# A minibinder interface with an M15 family metallopeptidase

The starting design is a helical minibinder of 66 residues that sits against the N-terminal region of an M15 family metallopeptidase from Eubacteriales.

Target sequence: MDEFTTWDILALSEYKYLPFYDEAQEKEYLRYHKLHKHCNWIEAITYVNIGLLEEFYSNITLISNPDNPLVLVNKYRQLPSEYTPCDLEPIDVQFNPQGLLLRRDARIAFEDMCSGAAKEGLHLEAISTFRSFSYQNKVYLKNKLPDMNMEDYQRERDKVSARAGHSEHQTGLAVDINDLEQTFENTPEGRWLADHAHWYGFILRYPKGRERITGYDYEPWHFRYLGKELAKAVHQSNLTYDEYYIRYLHSF

Starting binder sequence: MVLSDWEAVKAFLRMYKQAKRNGDKEKADKYKSIATAMDSLPESEYRSFIEEKGLMDEVIRFAESQ

Predicted starting complex, target first:
Amino acid sequence: MDEFTTWDILALSEYKYLPFYDEAQEKEYLRYHKLHKHCNWIEAITYVNIGLLEEFYSNITLISNPDNPLVLVNKYRQLPSEYTPCDLEPIDVQFNPQGLLLRRDARIAFEDMCSGAAKEGLHLEAISTFRSFSYQNKVYLKNKLPDMNMEDYQRERDKVSARAGHSEHQTGLAVDINDLEQTFENTPEGRWLADHAHWYGFILRYPKGRERITGYDYEPWHFRYLGKELAKAVHQSNLTYDEYYIRYLHSF
Amino acid sequence: MVLSDWEAVKAFLRMYKQAKRNGDKEKADKYKSIATAMDSLPESEYRSFIEEKGLMDEVIRFAESQ
């Protein structure tokens, strides 16, 4: 594999002004850019800072402030095993007969979104919301057969389910809506959510075509609450939350 | 000033860029030749190559002026 050149070093130096530029990672930026010829420098810097030079679930950071409503949870950042939000509230029975739990602000916003959809004749139903660390472990292992090798199981399972501590559902800020199939995007509700969720403070967390960055297959049903201002900004950016957080929210 | 190997290499390349920007053709051509030759070496040998060319005092002074 060819090394980066002195001209690559000079080209990278033009990006030191970026607030997310980390001088400790300069050789990693050079290596990533060389390995991924379609990435521009801003993308290479972003992707290295996410952790994408390493396999998913390596070099894991334990999240120190899991209550932060802007928290980034992904395959490099783990919530503490004992973390449960202190402001979980049941969704009102008129919107969710099961009374599934969301953090207070996410609950209010989700109910507002349900009301907004209803004015257009659409029905939104929460299928899954808060999951504890231990419950997520059960979800992750649900399809493991006794004879199956754990590593083989993880390879396939990681595409569609989070290991415990790595699920946004533990934050109480994520909701799965209506259906757990990719064909949900073709329903009136799925299309409405794609166009309107950000007005209610929710983003589509795992968009199509971004699997290399997020580590998840496309999930048209999975929405993350960030509040109206930030959700609009993330939507307008065309970035995943992994990218947006690194560029604009993370302190270096 | 003590510069790490990596910082010394970066400072040298900034010296080249400055010489080019200032129109100092003699220095720019010299530094370009050295940078081009460095691309035939492992990165771990870059600093020693700059040092072999007698440029380390200049590199250190340049870095201190920044």

On binder helix 1, W6 lies among target F4, I9, K27 and L30, while L13 meets target T6, I9 and L10. Helix 2 runs past target T5, T6 and W7, and helix 3 reaches target F4, T6 and K27.

Every structure and outcome here comes from computation, not from measurement. Each variant is built from, and compared with, the working design, meaning the best one so far. All substitutions are in the binder.

## Helices 1 to 3 along the target's N-terminal region

Problem: What does A35P do in helix 2?

Solution: It is predicted to destabilize the complex greatly. Binder A35 rests against target W7, but the proline variant cannot be placed reliably. Proline lacks a backbone NH and may distort the helix.

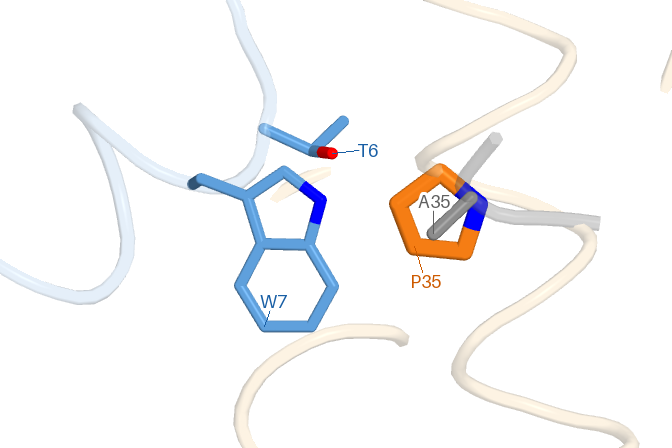
A35P beside target T6 and W7, with the old side chain gray, the new one orange and target residues blue. These views use one predicted model apiece and draw its polar contacts as dashes; the text follows the consensus of the predictions, so the two can differ.

Problem: How does L13M fare in helix 1?

Solution: This substitution is expected to hurt. Leucine nestles against target T6, I9 and L10, whereas methionine leaves the binding geometry uncertain. Both are hydrophobic, so shape probably matters here.

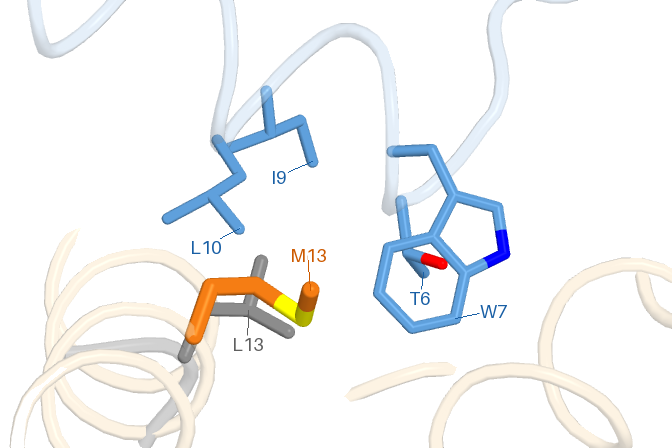
L13M with target T6, W7, I9 and L10.

Problem: What follows from E43L in helix 3?

Solution: A less stable complex is predicted. Binder E43 touches target F4 and forms a salt bridge with target K27. Leucine cannot supply that charge, and no dependable arrangement emerges.

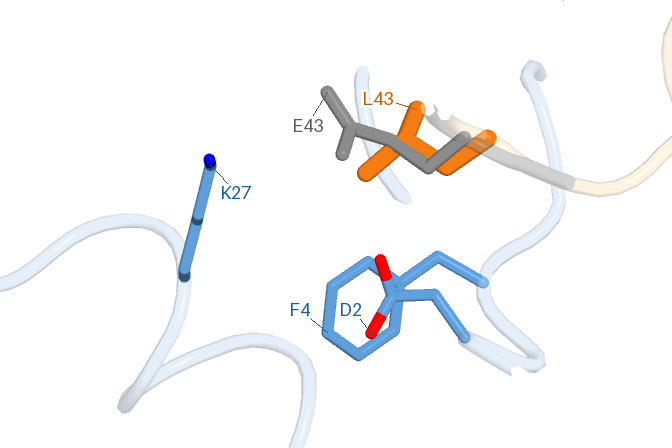
E43L near target D2, F4 and K27.

Problem: What is the effect of L13N?

Solution: It is expected to hurt badly. A shorter, polar amide replaces the leucine against target T6, I9 and L10, and the binder's placement becomes unclear. Asparagine is probably a poor cover for this largely nonpolar patch.

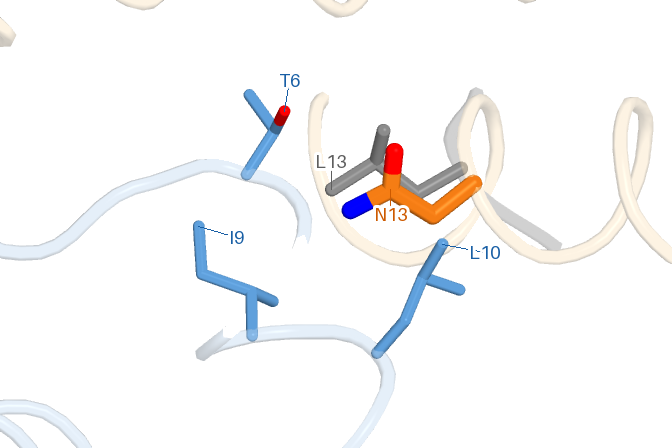
L13N, overlaid on the working design's pose, with target T6, I9 and L10.

Problem: How does K17M compare with the working design?

Solution: Predicted stability is essentially unchanged, and lysine stays. The variant trades a salt bridge with target E14 for packing against target L10, and these interactions seem to be of similar value.

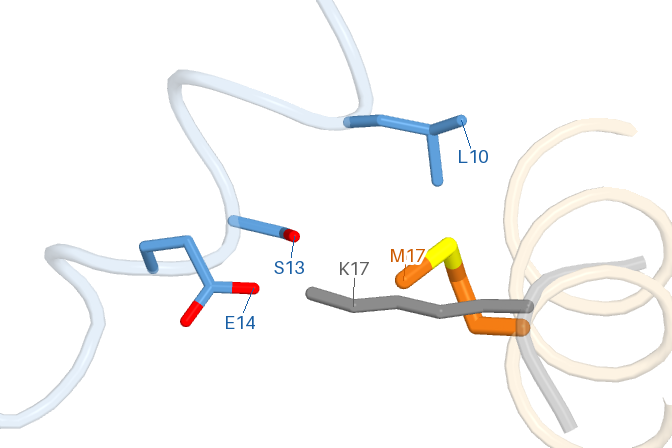
K17M alongside target L10, S13 and E14.

Problem: What happens with the aromatic substitution E43Y?

Solution: It is predicted to destabilize the complex. Tyrosine keeps the contact with target F4 and adds a backbone hydrogen bond to target D2, while binder K17 gains a hydrogen bond to target S13. These apparently do not repay the lost salt bridge with target K27.

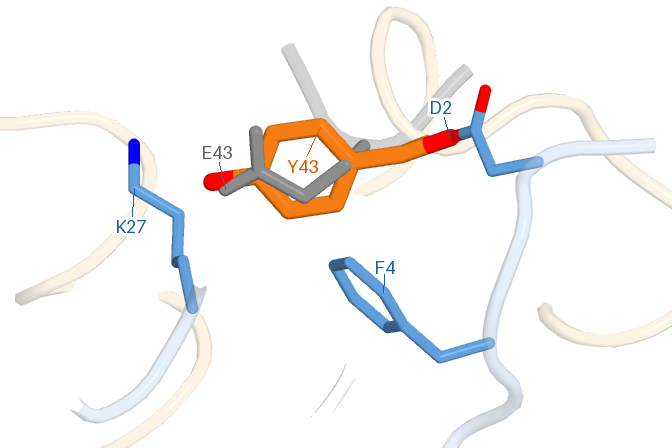
E43Y with target D2, F4 and K27.

## The surfaces around target F4, W7 and I9

Problem: What does W6E do in helix 1?

Solution: Severe destabilization is predicted. Binder W6 spans target F4, I9, K27 and L30 and donates a hydrogen bond to target E26. The variant has no well-defined placement, plausibly because glutamate removes the broad ring and brings a like charge near target E26.

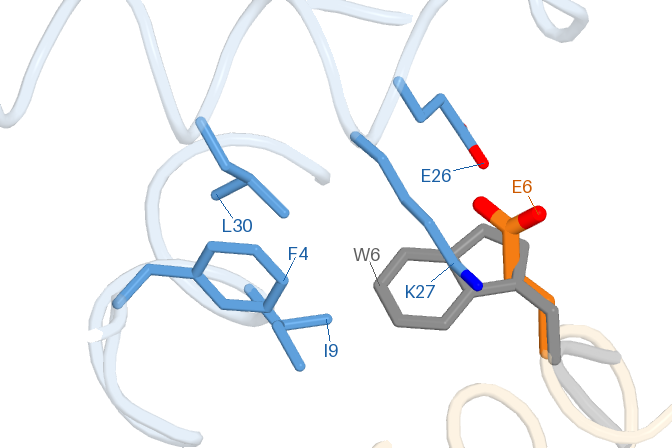
W6E, superimposed on the working design's pose, with target F4, I9, E26, K27 and L30.

Problem: How does the complex respond to A35E?

Solution: The substitution is expected to hurt considerably. Alanine's contact with target W7 gives way to an uncertain interface. Holding a carboxylate against that ring may cost too much lost hydration.

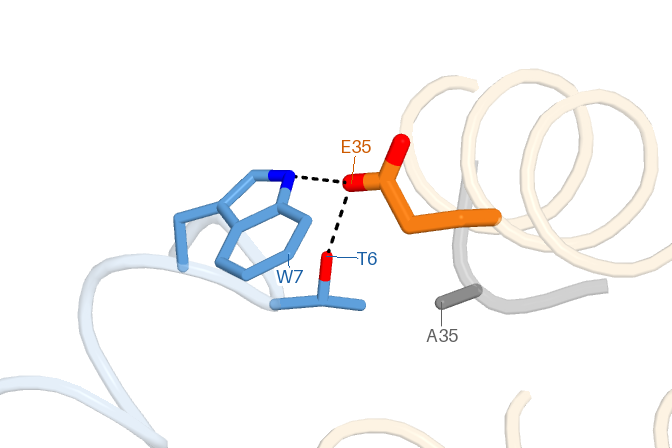
A35E next to target T6 and W7.

Problem: What comes of the charge reversal E43R?

Solution: It is predicted to destabilize the complex strongly. Glutamate pairs with target K27, whereas arginine would presumably repel it, and the variant cannot be positioned with confidence.

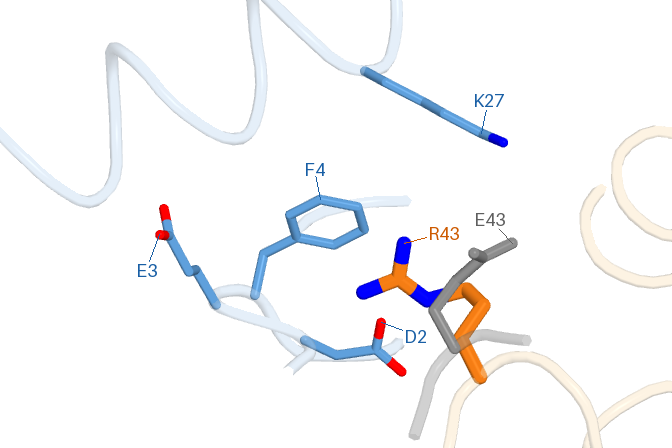
E43R among target D2, E3, F4 and K27.

Problem: What about E43Q, which is similar in size but neutral?

Solution: E43Q is expected to hurt. Glutamine still lies against target F4 and forms a hydrogen bond to its backbone, but the salt bridge with target K27 is gone. Charge is the likely common thread: neutral leucine, tyrosine and glutamine all fall behind glutamate, and positive arginine falls much further.

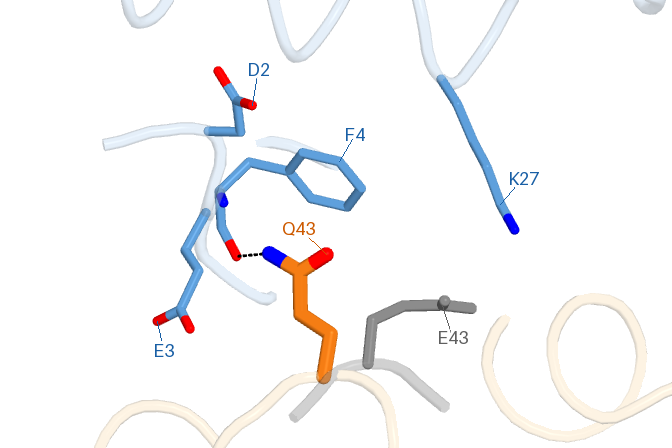
E43Q with target D2, E3, F4 and K27.

Problem: How does A35K fare?

Solution: A far less stable complex is predicted. Where alanine meets target W7, lysine yields no trustworthy geometry. Since glutamate also fares poorly, this spot seems to disfavor either charge.

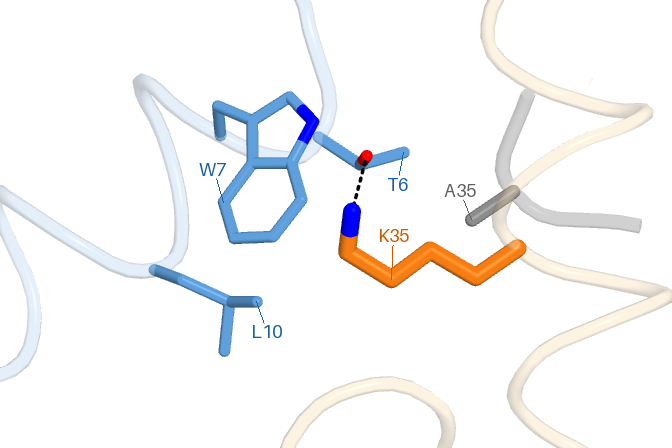
A35K near target T6, W7 and L10.

Problem: What does a larger side chain do in L13W?

Solution: It is expected to hurt greatly. Leucine's fit against target T6, I9 and L10 is replaced by an unresolved arrangement, perhaps through crowding. Together with methionine and asparagine, this suggests a site suited to leucine's size, shape and nonpolar character.

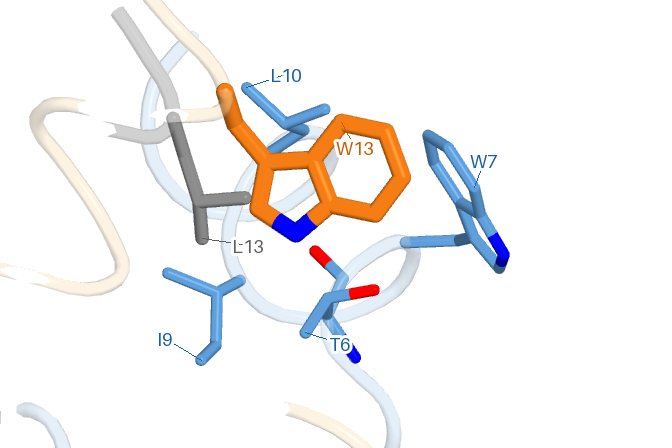
L13W, laid over the working design's pose, with target T6, W7, I9 and L10.

Problem: What is the result of W6M?

Solution: The complex is predicted to be heavily destabilized, and the binder's position is uncertain. Methionine offers less surface to target F4, I9, K27 and L30 and cannot donate the hydrogen bond to target E26. Hydrophobicity alone appears insufficient.

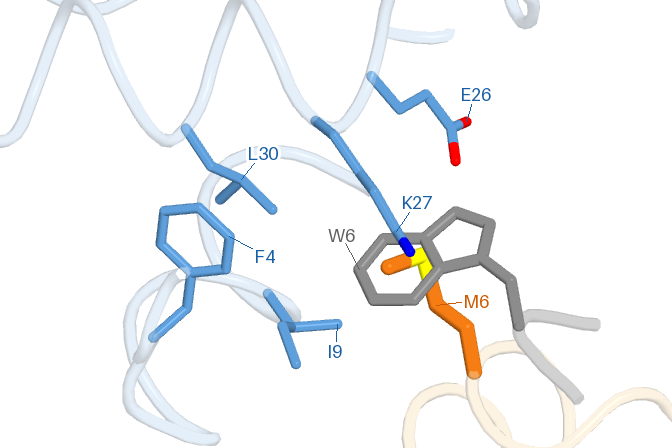
W6M amid target F4, I9, E26, K27 and L30.

## Helix 2 and its neighbor, helix 1

Problem: What does the charge reversal K32E do?

Solution: It is expected to help, and K32E enters the working design. Lysine and glutamate both lean on target W7, and neither makes a salt bridge to the target, so this residue's contacts do not explain the gain.

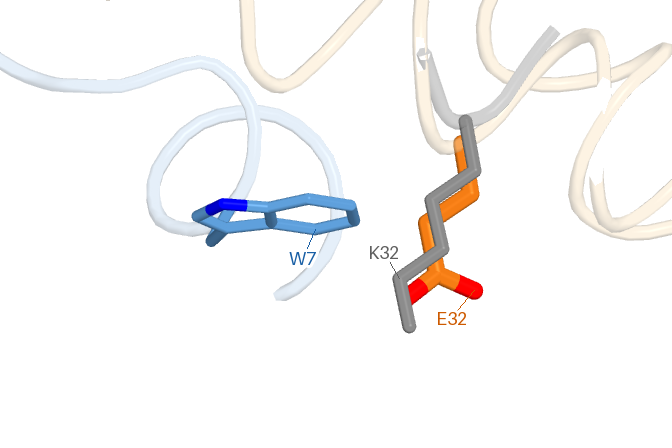
K32E beside target W7.

Problem: With K32E in place, how does A35M fare?

Solution: It is predicted to stabilize the complex and is carried forward with K32E. In the K32E design, binder A35 touches target T6 and W7 and makes a backbone hydrogen bond to target T6. Methionine keeps both packing partners, although that bond disappears, as does one between binder D39 and target W7.

A flexible, uncharged chain may cover this surface more fully than alanine, without the charge of glutamate or lysine or the backbone strain of proline. Those earlier variants lack K32E, so the comparison is imperfect.

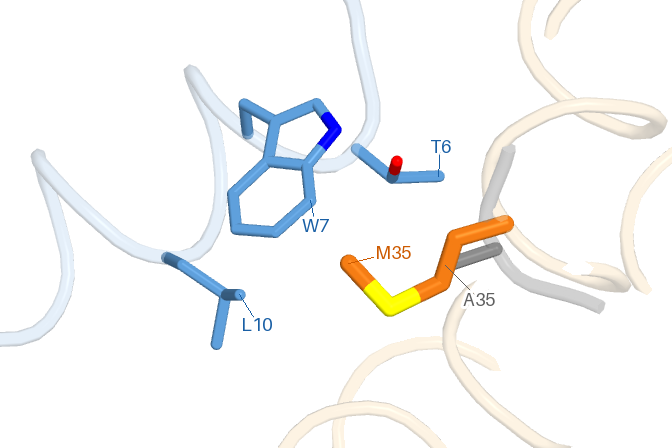
A35M with target T6, W7 and L10.

Problem: What is the effect of A37G?

Solution: It is expected to make little difference, and alanine is retained. Neither residue makes a lasting contact with the target, which is consistent with the neutral result.

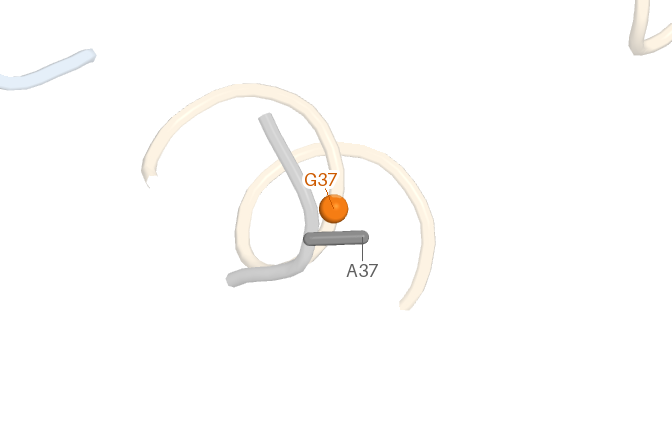
A37G, with no target residue near enough to be drawn.

Problem: How does the hydrophobic exchange M35L turn out?

Solution: It is predicted to destabilize the complex sharply, so methionine remains. Leucine still meets target T6 and W7, and binder D39 regains its hydrogen bond to target W7. Binder K10 also no longer sits near the like-charged target K16, but binder L13 loses contact with target T6. Leucine's branching may shift the neighboring packing in a way that small alanine and flexible methionine avoid.

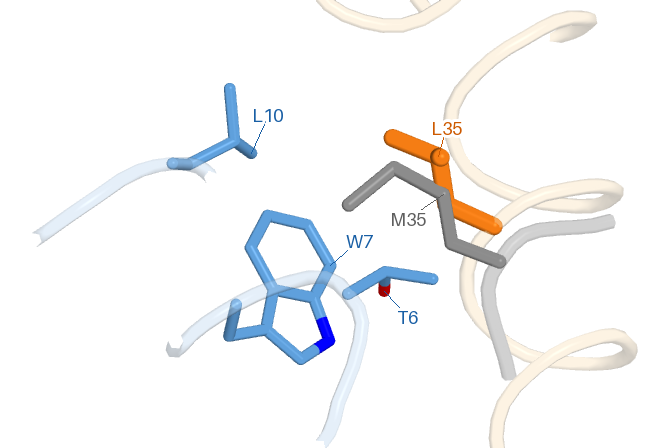
M35L against target T6, W7 and L10.

Problem: What does W6E do in the K32E/A35M background?

Solution: Once again it is expected to hurt severely, and tryptophan is kept. Here binder W6 contacts target F4, I9, E26, K27 and L30, with a hydrogen bond to target E26. The glutamate variant has no reliable placement, suggesting that the helix 2 substitutions cannot compensate for the missing ring.

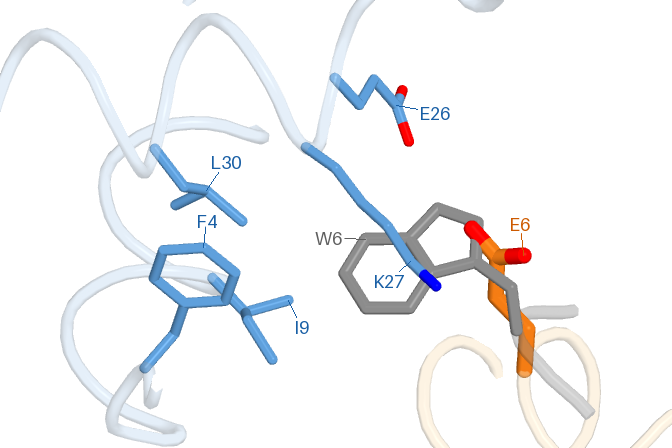
W6E with target F4, I9, E26, K27 and L30.

## The whole interface

The best design overall is K32E/A35M. Its interface is confidently modelled, and the complex is predicted to be far more stable than the starting one.

Final binder sequence: MVLSDWEAVKAFLRMYKQAKRNGDKEKADKYESIMTAMDSLPESEYRSFIEEKGLMDEVIRFAESQ

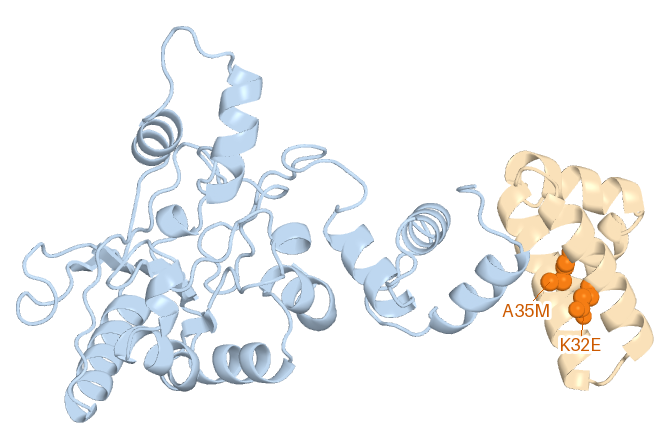
The final complex, with the target pale blue, the binder pale orange and the K32E/A35M side chains as orange spheres.

The predictions favor a binder with closely fitted side chains at three packing sites. Position 6 calls for tryptophan, with its broad ring and hydrogen bond to target E26. Position 13 prefers leucine against target T6, I9 and L10, and position 35 does best with methionine against target T6 and W7.

They also favor glutamate at binder position 43, opposite target K27, and at position 32, for less obvious reasons. Binder position 17 accepts lysine or methionine, and position 37 alanine or glycine. Binder K10, Y16, M38, D39 and Y46 complete the modelled interface, though no variant tests them.

The changes predicted to be worth avoiding in the binder are removing the ring at 6, reshaping the leucine at 13 or making it polar, neutralizing or reversing the charge at 43, and placing proline, leucine or a charged side chain at 35.